Researcher: The target is a DsrE family protein from a Gammaproteobacteria bacterium, and the binder is an 89-residue minibinder.

Target sequence: MTASRWLCAALFSASLNAAETLSVDDVLQYPDAPPGVVFEIVESAPERLAPALGQAQKDAIRLRGKFPELPIAIVSHGREQFALLSANESQFEDAHRLSHQLIDSGVEISVCGVHAERQGRTPEDFSKQIDVSAEGPARIRDLEALGYRRIRIRAATP

Starting design: QQQSRRELLRAMRALMANPSGSAIRRVLRELQRFLRRARRRRRRGSRGYRFLMRVFRRTFQRIYRRYQRSGSMSPADRELLERILRMVQ

Modelled complex:
């Protein structure tokens, strides 16, 4: 009898974890601003960054409509992050322009140093306004430890 | 940078032991000193840590504003201090 109760509790806990996905709408229902929001971007190719940053910009405007001083960060750590290499600015002009607009609006943007290192890149290879974290997932965990709410940005698939 | 980190840790530990407006301002001063020093040095390894230090400064600015209104550090703000202390150590 006691073993059955524990098994049910374990399944319930796993189900809750699987259903725990935060959206902009979820955060907008909060009575008070959270300490911050971190947008996570993980995409398969550099050309996917501009759509994701565009979506993040729209979401930031919505969030700051209710919480004008809400701290917002973006952590990009998939293959899309390489759109922000300085050498790639002419090829990915929209991504660089959107990153400048977001940074000018007070959003911090970082990419993943470990992922960059695996591709033979250094922090100096990225546009200088972009932060290069040691590890993108660890940066997100640090922000979550400070009460930041994590929202995964999904770029629309054509 | 090691000395700046040591001074920041000392300020945060003092704040934890004896919360006060002046102790919070001391933490903010040490964060500001760290960020100024890191900017001047332009060292490659400081970029990611600078981001996190700016997040800490914003967090302590909010803690300070709440302290000024209430006269005390809330349990939630003490928890934030403890988390930041572990992240800096």
């Amino acid at each position: 009898m006691t073993a059955s109760r524990w098994l049910c509790a374990a399944l319930f806990s796993a189900s809750l974890n699987a259903a725990e996905t935060l959206s902009v709408d979820d955060v907008l229902q909060y009575p008070d601003a959270p300490p911050g929001v971190v947008f996570e971007i993980v995409e398969s190719a550099p050309e996917r960054l501009a759509p994701a940053l565009g979506q993040a910009q729209k979401d930031a405007i919505r969030l700051r409509g209710k919480f004008p001083e809400l701290p917002i960060a973006i952590v990009s750590h998939g293959r899309e992050q390489f759109a922000l290499l300085s050498a790639n600015e002419s090829q990915f002009e929209d991504a660089h322009r959107l990153s400048h607009q977001l940074i000018d609006s007070g959003v911090e943007i970082s990419v993943c140093g470990v992922h960059a290192e695996r591709q033979g890149r250094t922090p100096e290879d990225f546009s200088k306004q972009i932060d290069v974290s040691a590890e993108g997932p660890a940066r997100i965990r640090d922000l979550e430890a400070l009460g930041y709410r994590r929202i995964r940005i999904r770029a629309a698939t054509p | 940078q090691q000395q700046s980190r040591r001074e920041l840790l000392r300020a945060m530990r003092a704040l934890m032991a004896n919360p006060s407006g002046s102790a919070i301002r001391r933490v903010l001063r040490e964060l500001q000193r760290f960020l100024r020093r890191a900017r001047r040095r332009r060292r490659r390894g400081s970029r990611g840590y600078r981001f996190l230090m700016r997040v800490f400064r914003r967090t302590f600015q909010r803690i300070y504003r709440r302290y000024q209104r209430s006269g005390s550090m809330s349990p939630a703000d003490r928890e934030l201090l403890e988390r930041i202390l572990r992240m800096v150590q």

How does this design sit?

Modeller: Every structure and change in binding here comes from prediction, with nothing measured. The binder uses its third and fourth helices. On helix 3, R44, R47 and G48 lie near the target's P123, D131 and R139, while R54 forms a salt bridge with the target's E108. The binder's F56, L80, I84 and M87 gather around the target's L146, and its R83 hydrogen-bonds to the backbone of the target's A145.

Researcher: Is G48N+L80R+I84M+M87I likely to strengthen binding?

Modeller: Yes, likely, and this candidate becomes the template, the best design so far, on which further edits build. The pose shifts. G48 offered only backbone hydrogen bonds, whereas N48 has an amide side chain and bonds to the target's R139 and A134 backbone. On helix 4, R80 leaves the target's L146 for the loop at A33 and P35, donating a backbone hydrogen bond. M84 only grazes L146, and I87 rests on the target's A145 and L146. The binder's R44 also gains a salt bridge with the target's E117. No single edit can take the credit.

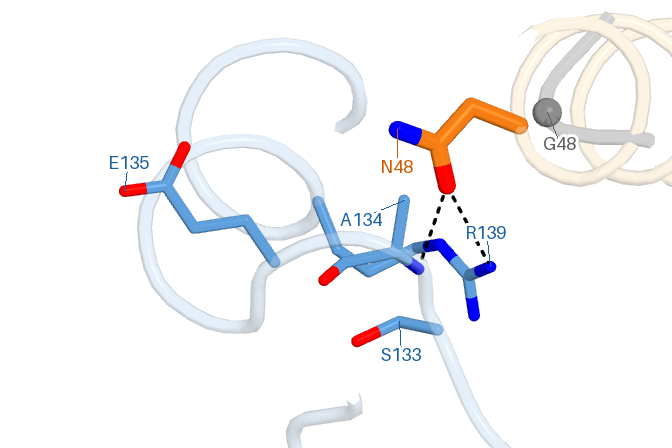
G48N near the target's S133, A134, E135 and R139, with the old binder laid onto the new pose (old side chain gray, new orange, target residues blue). These views use one predicted model apiece and draw its polar contacts as dashes; the text counts only contacts that most of the models share.

Researcher: Explain what N48S does to binding.

Modeller: It is predicted to impair binding severely. Serine still hydrogen-bonds to the target's A134 backbone and R139. However, the binder's R54 loses a salt bridge with the target's D131, and R80 loses its bond to the target's A33. The shorter side chain may seat the binder differently, at a cost further along the interface.

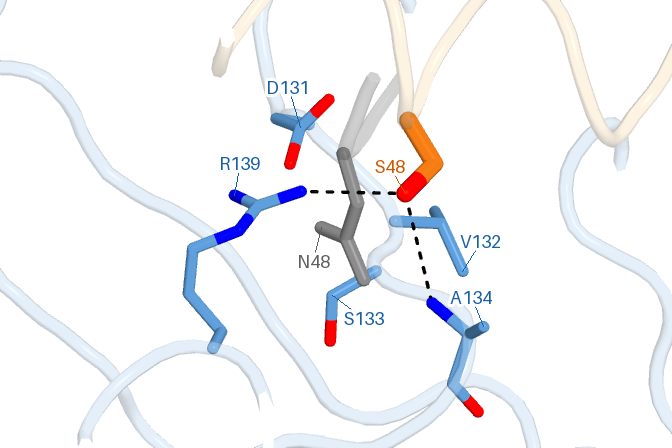
N48S near the target's D131, V132, S133, A134 and R139, with the old binder laid onto the new pose.

Researcher: Would V55T hurt how this binder sticks?

Modeller: No, it should actually help, and it joins the template. V55, on helix 3, only skims the target's L143, L146 and Y148, while T55 settles against the latter two. The binder's L52 also reaches L146, and N48 gains a bond to the backbone of the target's E135. Threonine keeps valine's branched shape but adds a hydroxyl, which may suit a spot with polar neighbours.

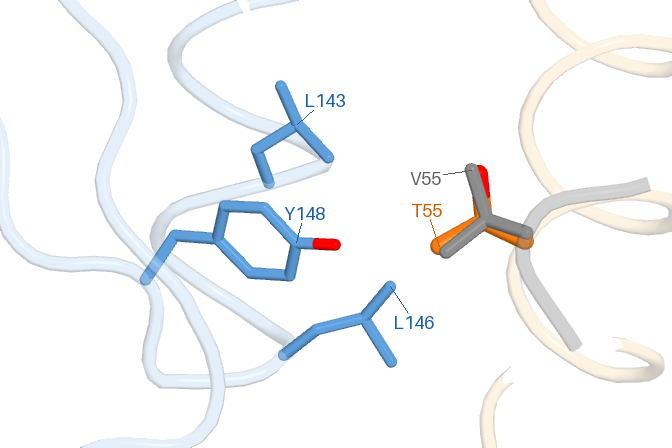
V55T beside the target's L143, L146 and Y148.

Researcher: If the M16R+F56M variant were made, would it lose grip?

Modeller: No, its grip is expected to tighten, so both edits enter the template. Position 16, on helix 1, has no lasting target contact either way. M56 lies against the target's L146 as F56 did, and the binder's R83 gives up its bond to the target's A145. Flexible methionine might fit better than a rigid ring, but the contacts don't explain the gain or separate the edits.

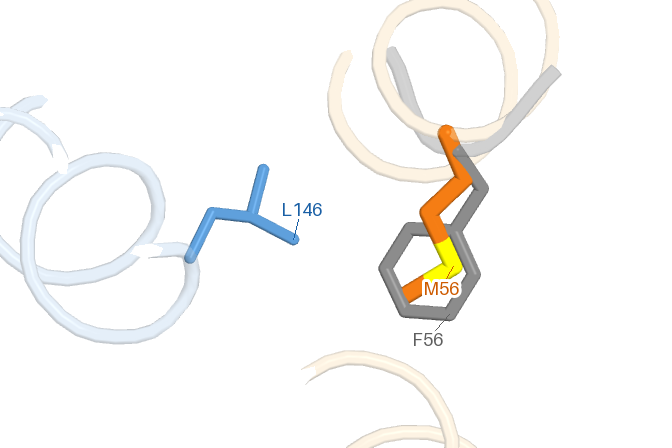
F56M beside the target's L146.

Researcher: Is R47H likely to strengthen binding?

Modeller: No, it probably weakens it greatly. R47, on helix 3, stretches across the target's P123, S133 and A134 and bonds to the V132 backbone. Histidine keeps that bond and adds one to the target's D131, but no longer covers P123 or A134. The binder's N48 and R54 also lose their links to the target's E135 and D131, respectively. Arginine's reach seems to matter more than an added hydrogen bond.

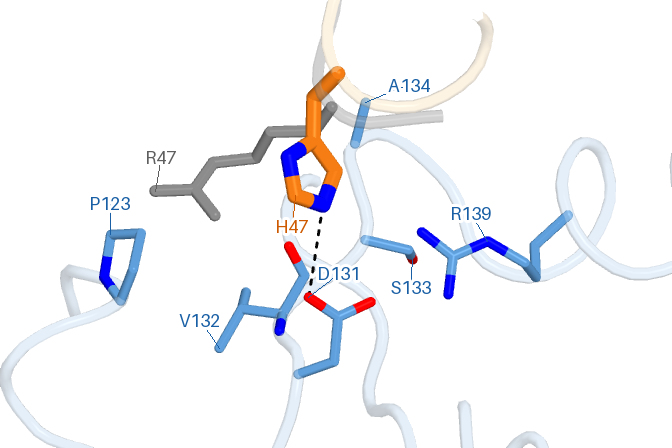
R47H with the target's P123, D131, V132, S133, A134 and R139.

Researcher: What does S70A+R83A do to binding?

Modeller: It is predicted to impair it badly, leaving no reliable pose. The binder's S70 has no regular target contact, whereas R83, on helix 4, lies over the target's L146 and G147. Alanine is too short to replace that cover, which makes R83A the likelier cause, though this pair cannot establish it.

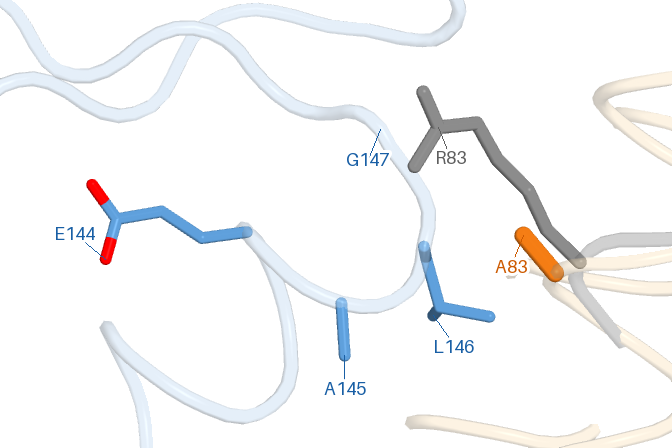
R83A near the target's E144, A145, L146 and G147.

Researcher: Would L28I+R44H hurt binding?

Modeller: No, likely no real effect, and the template stays. Position 28, on helix 2, makes no stable target contact with either residue. H44 loses the arginine's salt bridge with the target's E117, while the binder's M84 moves against the target's L146.

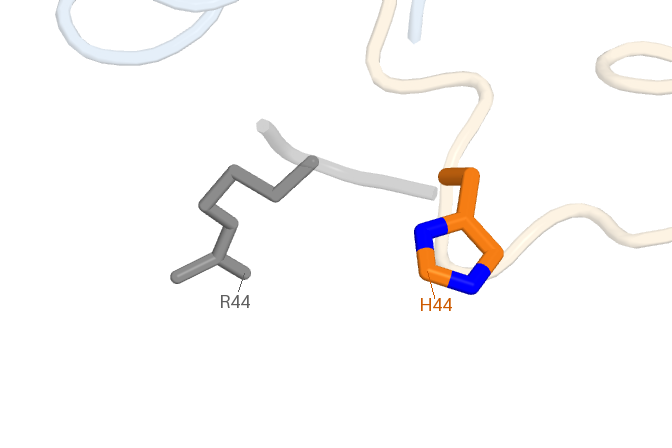
R44H, with the old binder laid onto the new pose and no target residue close enough to draw.

Researcher: Would a variant with only R44H lose grip?

Modeller: No, its predicted grip stays about the same. Histidine just brushes the target's E117 and A134, so the salt bridge looks dispensable. Ion pairs at an interface's rim often add little, because water competes for both charges.

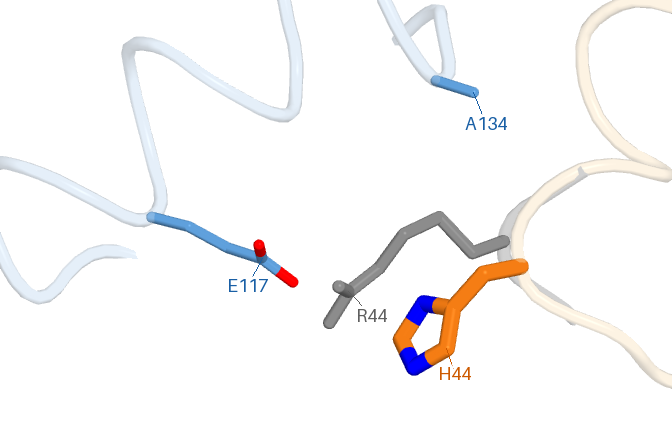
R44H near the target's E117 and A134.

Researcher: Is L52M likely to strengthen binding?

Modeller: No, it probably weakens it. Both side chains on helix 3 meet the target's D142 and L146, so the contacts don't account for the loss. Leucine's compact, branched shape may simply fit better.

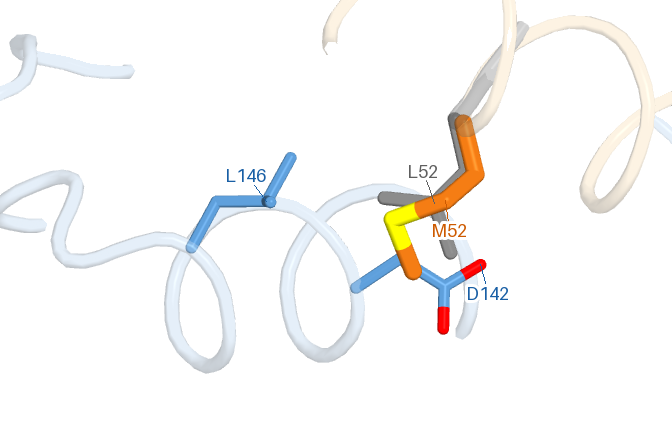
L52M beside the target's D142 and L146.

Researcher: Explain the effect of S4L.

Modeller: It leaves predicted binding essentially unchanged. Neither residue at this helix 1 position engages the target, so the added hydrophobic surface has no partner there.

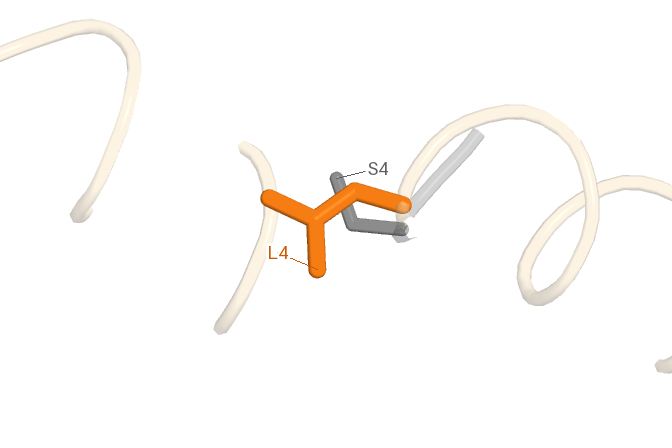
S4L, with no target residue close enough to draw.

Researcher: Would R57L hurt how the binder sticks?

Modeller: No, probably not noticeably. Although position 57 is on helix 3, neither arginine nor leucine keeps contact with the target, and this charge appears unnecessary.

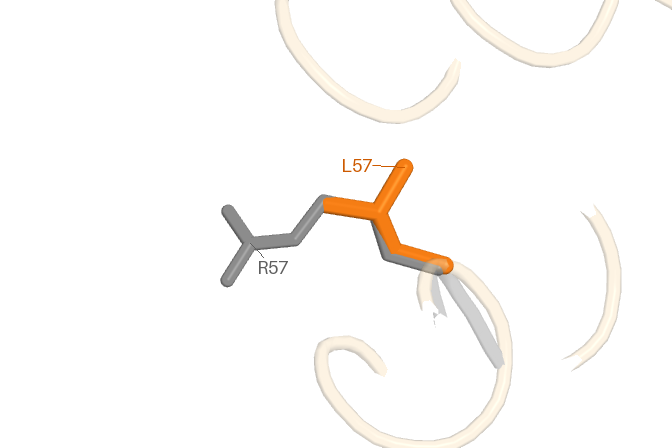
R57L, with no target residue near enough to show.

Researcher: Would an R29E variant lose grip?

Modeller: No, its grip should stay much the same. The edit reverses a charge on helix 2, but neither side chain has a steady partner on the target.

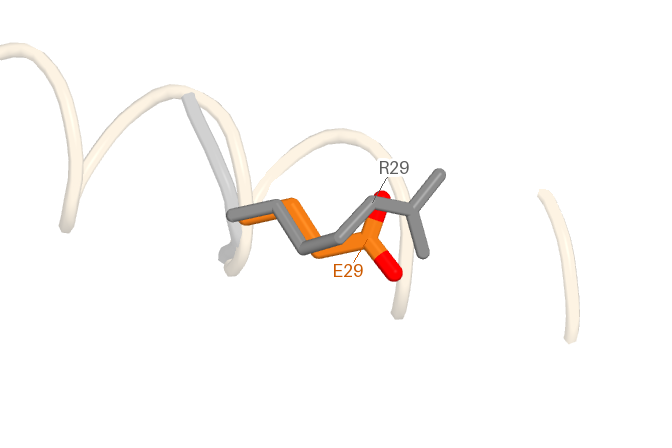
R29E, with no target residue within drawing range.

Researcher: Is N48L likely to strengthen binding?

Modeller: No, it probably weakens it drastically, and no dependable pose emerges. In the template, N48 bonds to the backbone of the target's A134 and E135 and nestles against R139. Leucine is similar in size, but its side chain cannot hydrogen-bond. Since serine also fares badly, the site seems to favor both asparagine's polarity and its length.

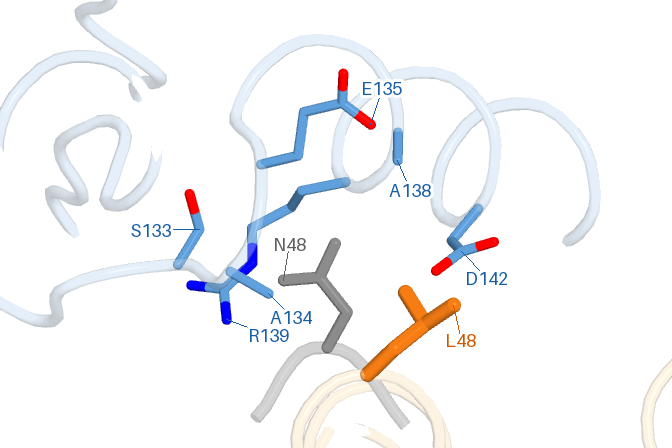
N48L laid onto the earlier design's pose, near the target's S133, A134, E135, A138, R139 and D142.

Researcher: Explain what R29E+R83A does.

Modeller: It is expected to impair binding heavily, again without a trustworthy pose. R29E alone is neutral, which points to R83A and the loss of its cover over the target's L146 and G147.

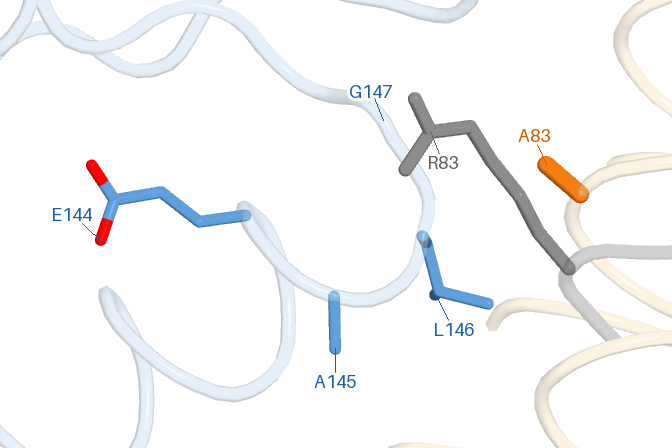
R83A with the target's E144, A145, L146 and G147.

Researcher: Would R80W+I87F hurt binding?

Modeller: Yes, it's predicted to hurt a lot. W80 touches the target's P35 and L146 but lacks arginine's bonds to the A33 and P34 backbone. F87 keeps the target's L146 and trades A145 for D142. The binder's R47 also loses its hold on the target's P123, V132 and S133. The bulky rings on helix 4 may disturb the whole fit, though their shares are unclear.

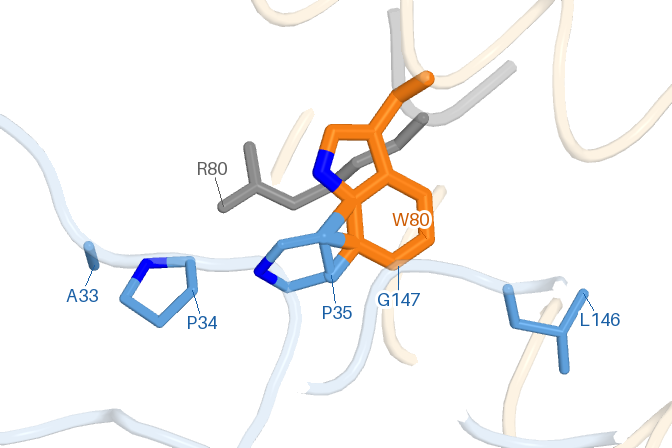
R80W near the target's A33, P34, P35, L146 and G147.

Researcher: If the R66L variant were made, would it lose grip?

Modeller: Yes, its predicted grip loosens sharply, with no convincing pose. R66, on helix 3, makes only glancing contact with the target's E69, too little to explain this. Longer-range attraction to that acidic residue is one possibility.

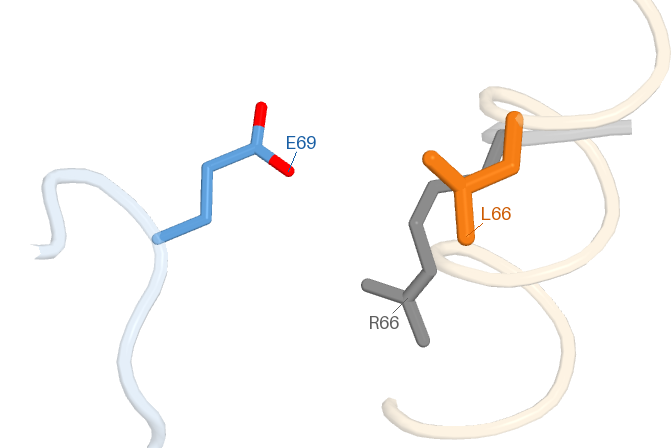
R66L near the target's E69.

Researcher: Is R69K+R80Q+R83I+I87Q likely to strengthen binding?

Modeller: No, it probably weakens it substantially. Lysine keeps the charge of the binder's R69 but not its salt bridge with the target's E69. Q80 still touches the target's P35 without the backbone bonds, and I83 keeps the target's L146 but loses G147. Q87 puts a polar group against the target's nonpolar A145 and L146. Any of these could contribute.

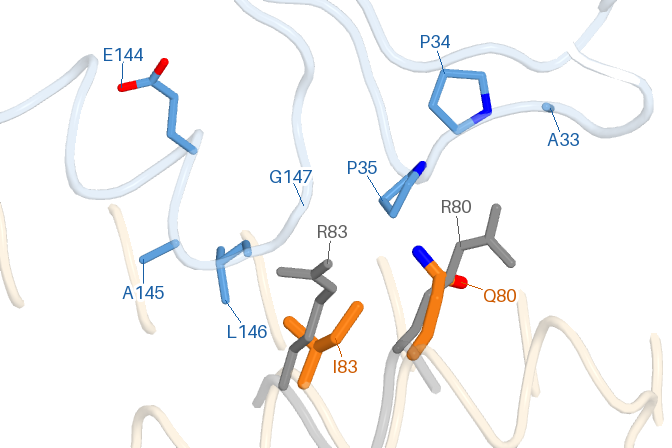
R83I and R80Q near the target's A33, P34, P35, E144, A145, L146 and G147.

Researcher: What does R44Q+F51L do to binding?

Modeller: It leaves predicted binding about level, so the template stands. Q44 gives up the salt bridge with the target's E117. On helix 3, L51 keeps the target's R139 but swaps phenylalanine's contacts with E108 and L143 for D131 and S133. The binder's T55 gains hydrogen bonds to the target's E108 and R139, and R58 gains one to its G106 backbone, while R80 leaves the target's loop. Gains and losses may cancel.

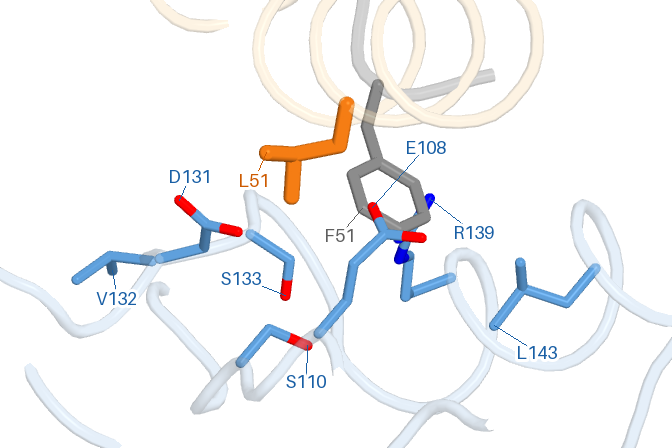
F51L among the target's E108, S110, D131, V132, S133, R139 and L143.

Researcher: Which design comes out best overall?

Modeller: The template carrying M16R+G48N+V55T+F56M+L80R+I84M+M87I. It is predicted to bind far better than the start, with a confidently modelled interface.

Final design: QQQSRRELLRAMRALRANPSGSAIRRVLRELQRFLRRARRRRRRGSRNYRFLMRTMRRTFQRIYRRYQRSGSMSPADRERLERMLRIVQ

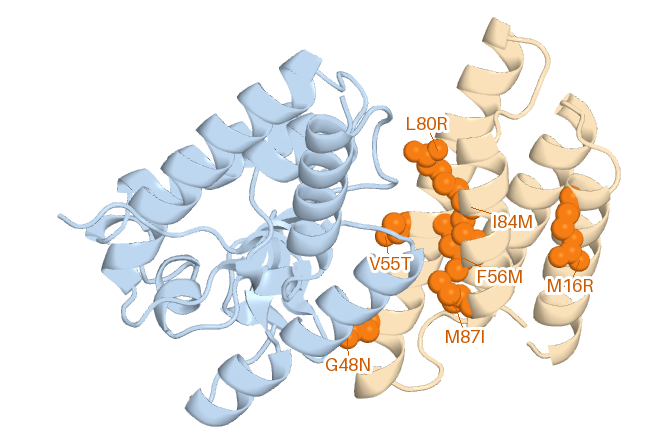
The whole final complex, with the target pale blue, the binder pale orange and side chains that differ from the start as orange spheres.

Researcher: What does this target want from a binder?

Modeller: The predictions favor a polar anchor beside a closely packed patch. The anchor is the binder's long R47 and amide-bearing N48, set against the target's backbone from V132 to E135. The patch surrounds the target's L146, where the binder does best with leucine at 52, threonine at 55 and arginine at 83. Medium-sized hydrophobic residues at 56 and 87 and a loop-bonding arginine at 80 are also favored, though only as parts of combined edits. Arginine is preferred at 66, for unclear reasons.

Binder positions 4, 28, 29, 44 and 57 tolerate the changes tried, as does 51 alongside R44Q. The predictions argue against histidine at 47, serine or leucine at 48, methionine at 52, leucine at 66, alanine at 83, and paired aromatic rings at 80 and 87.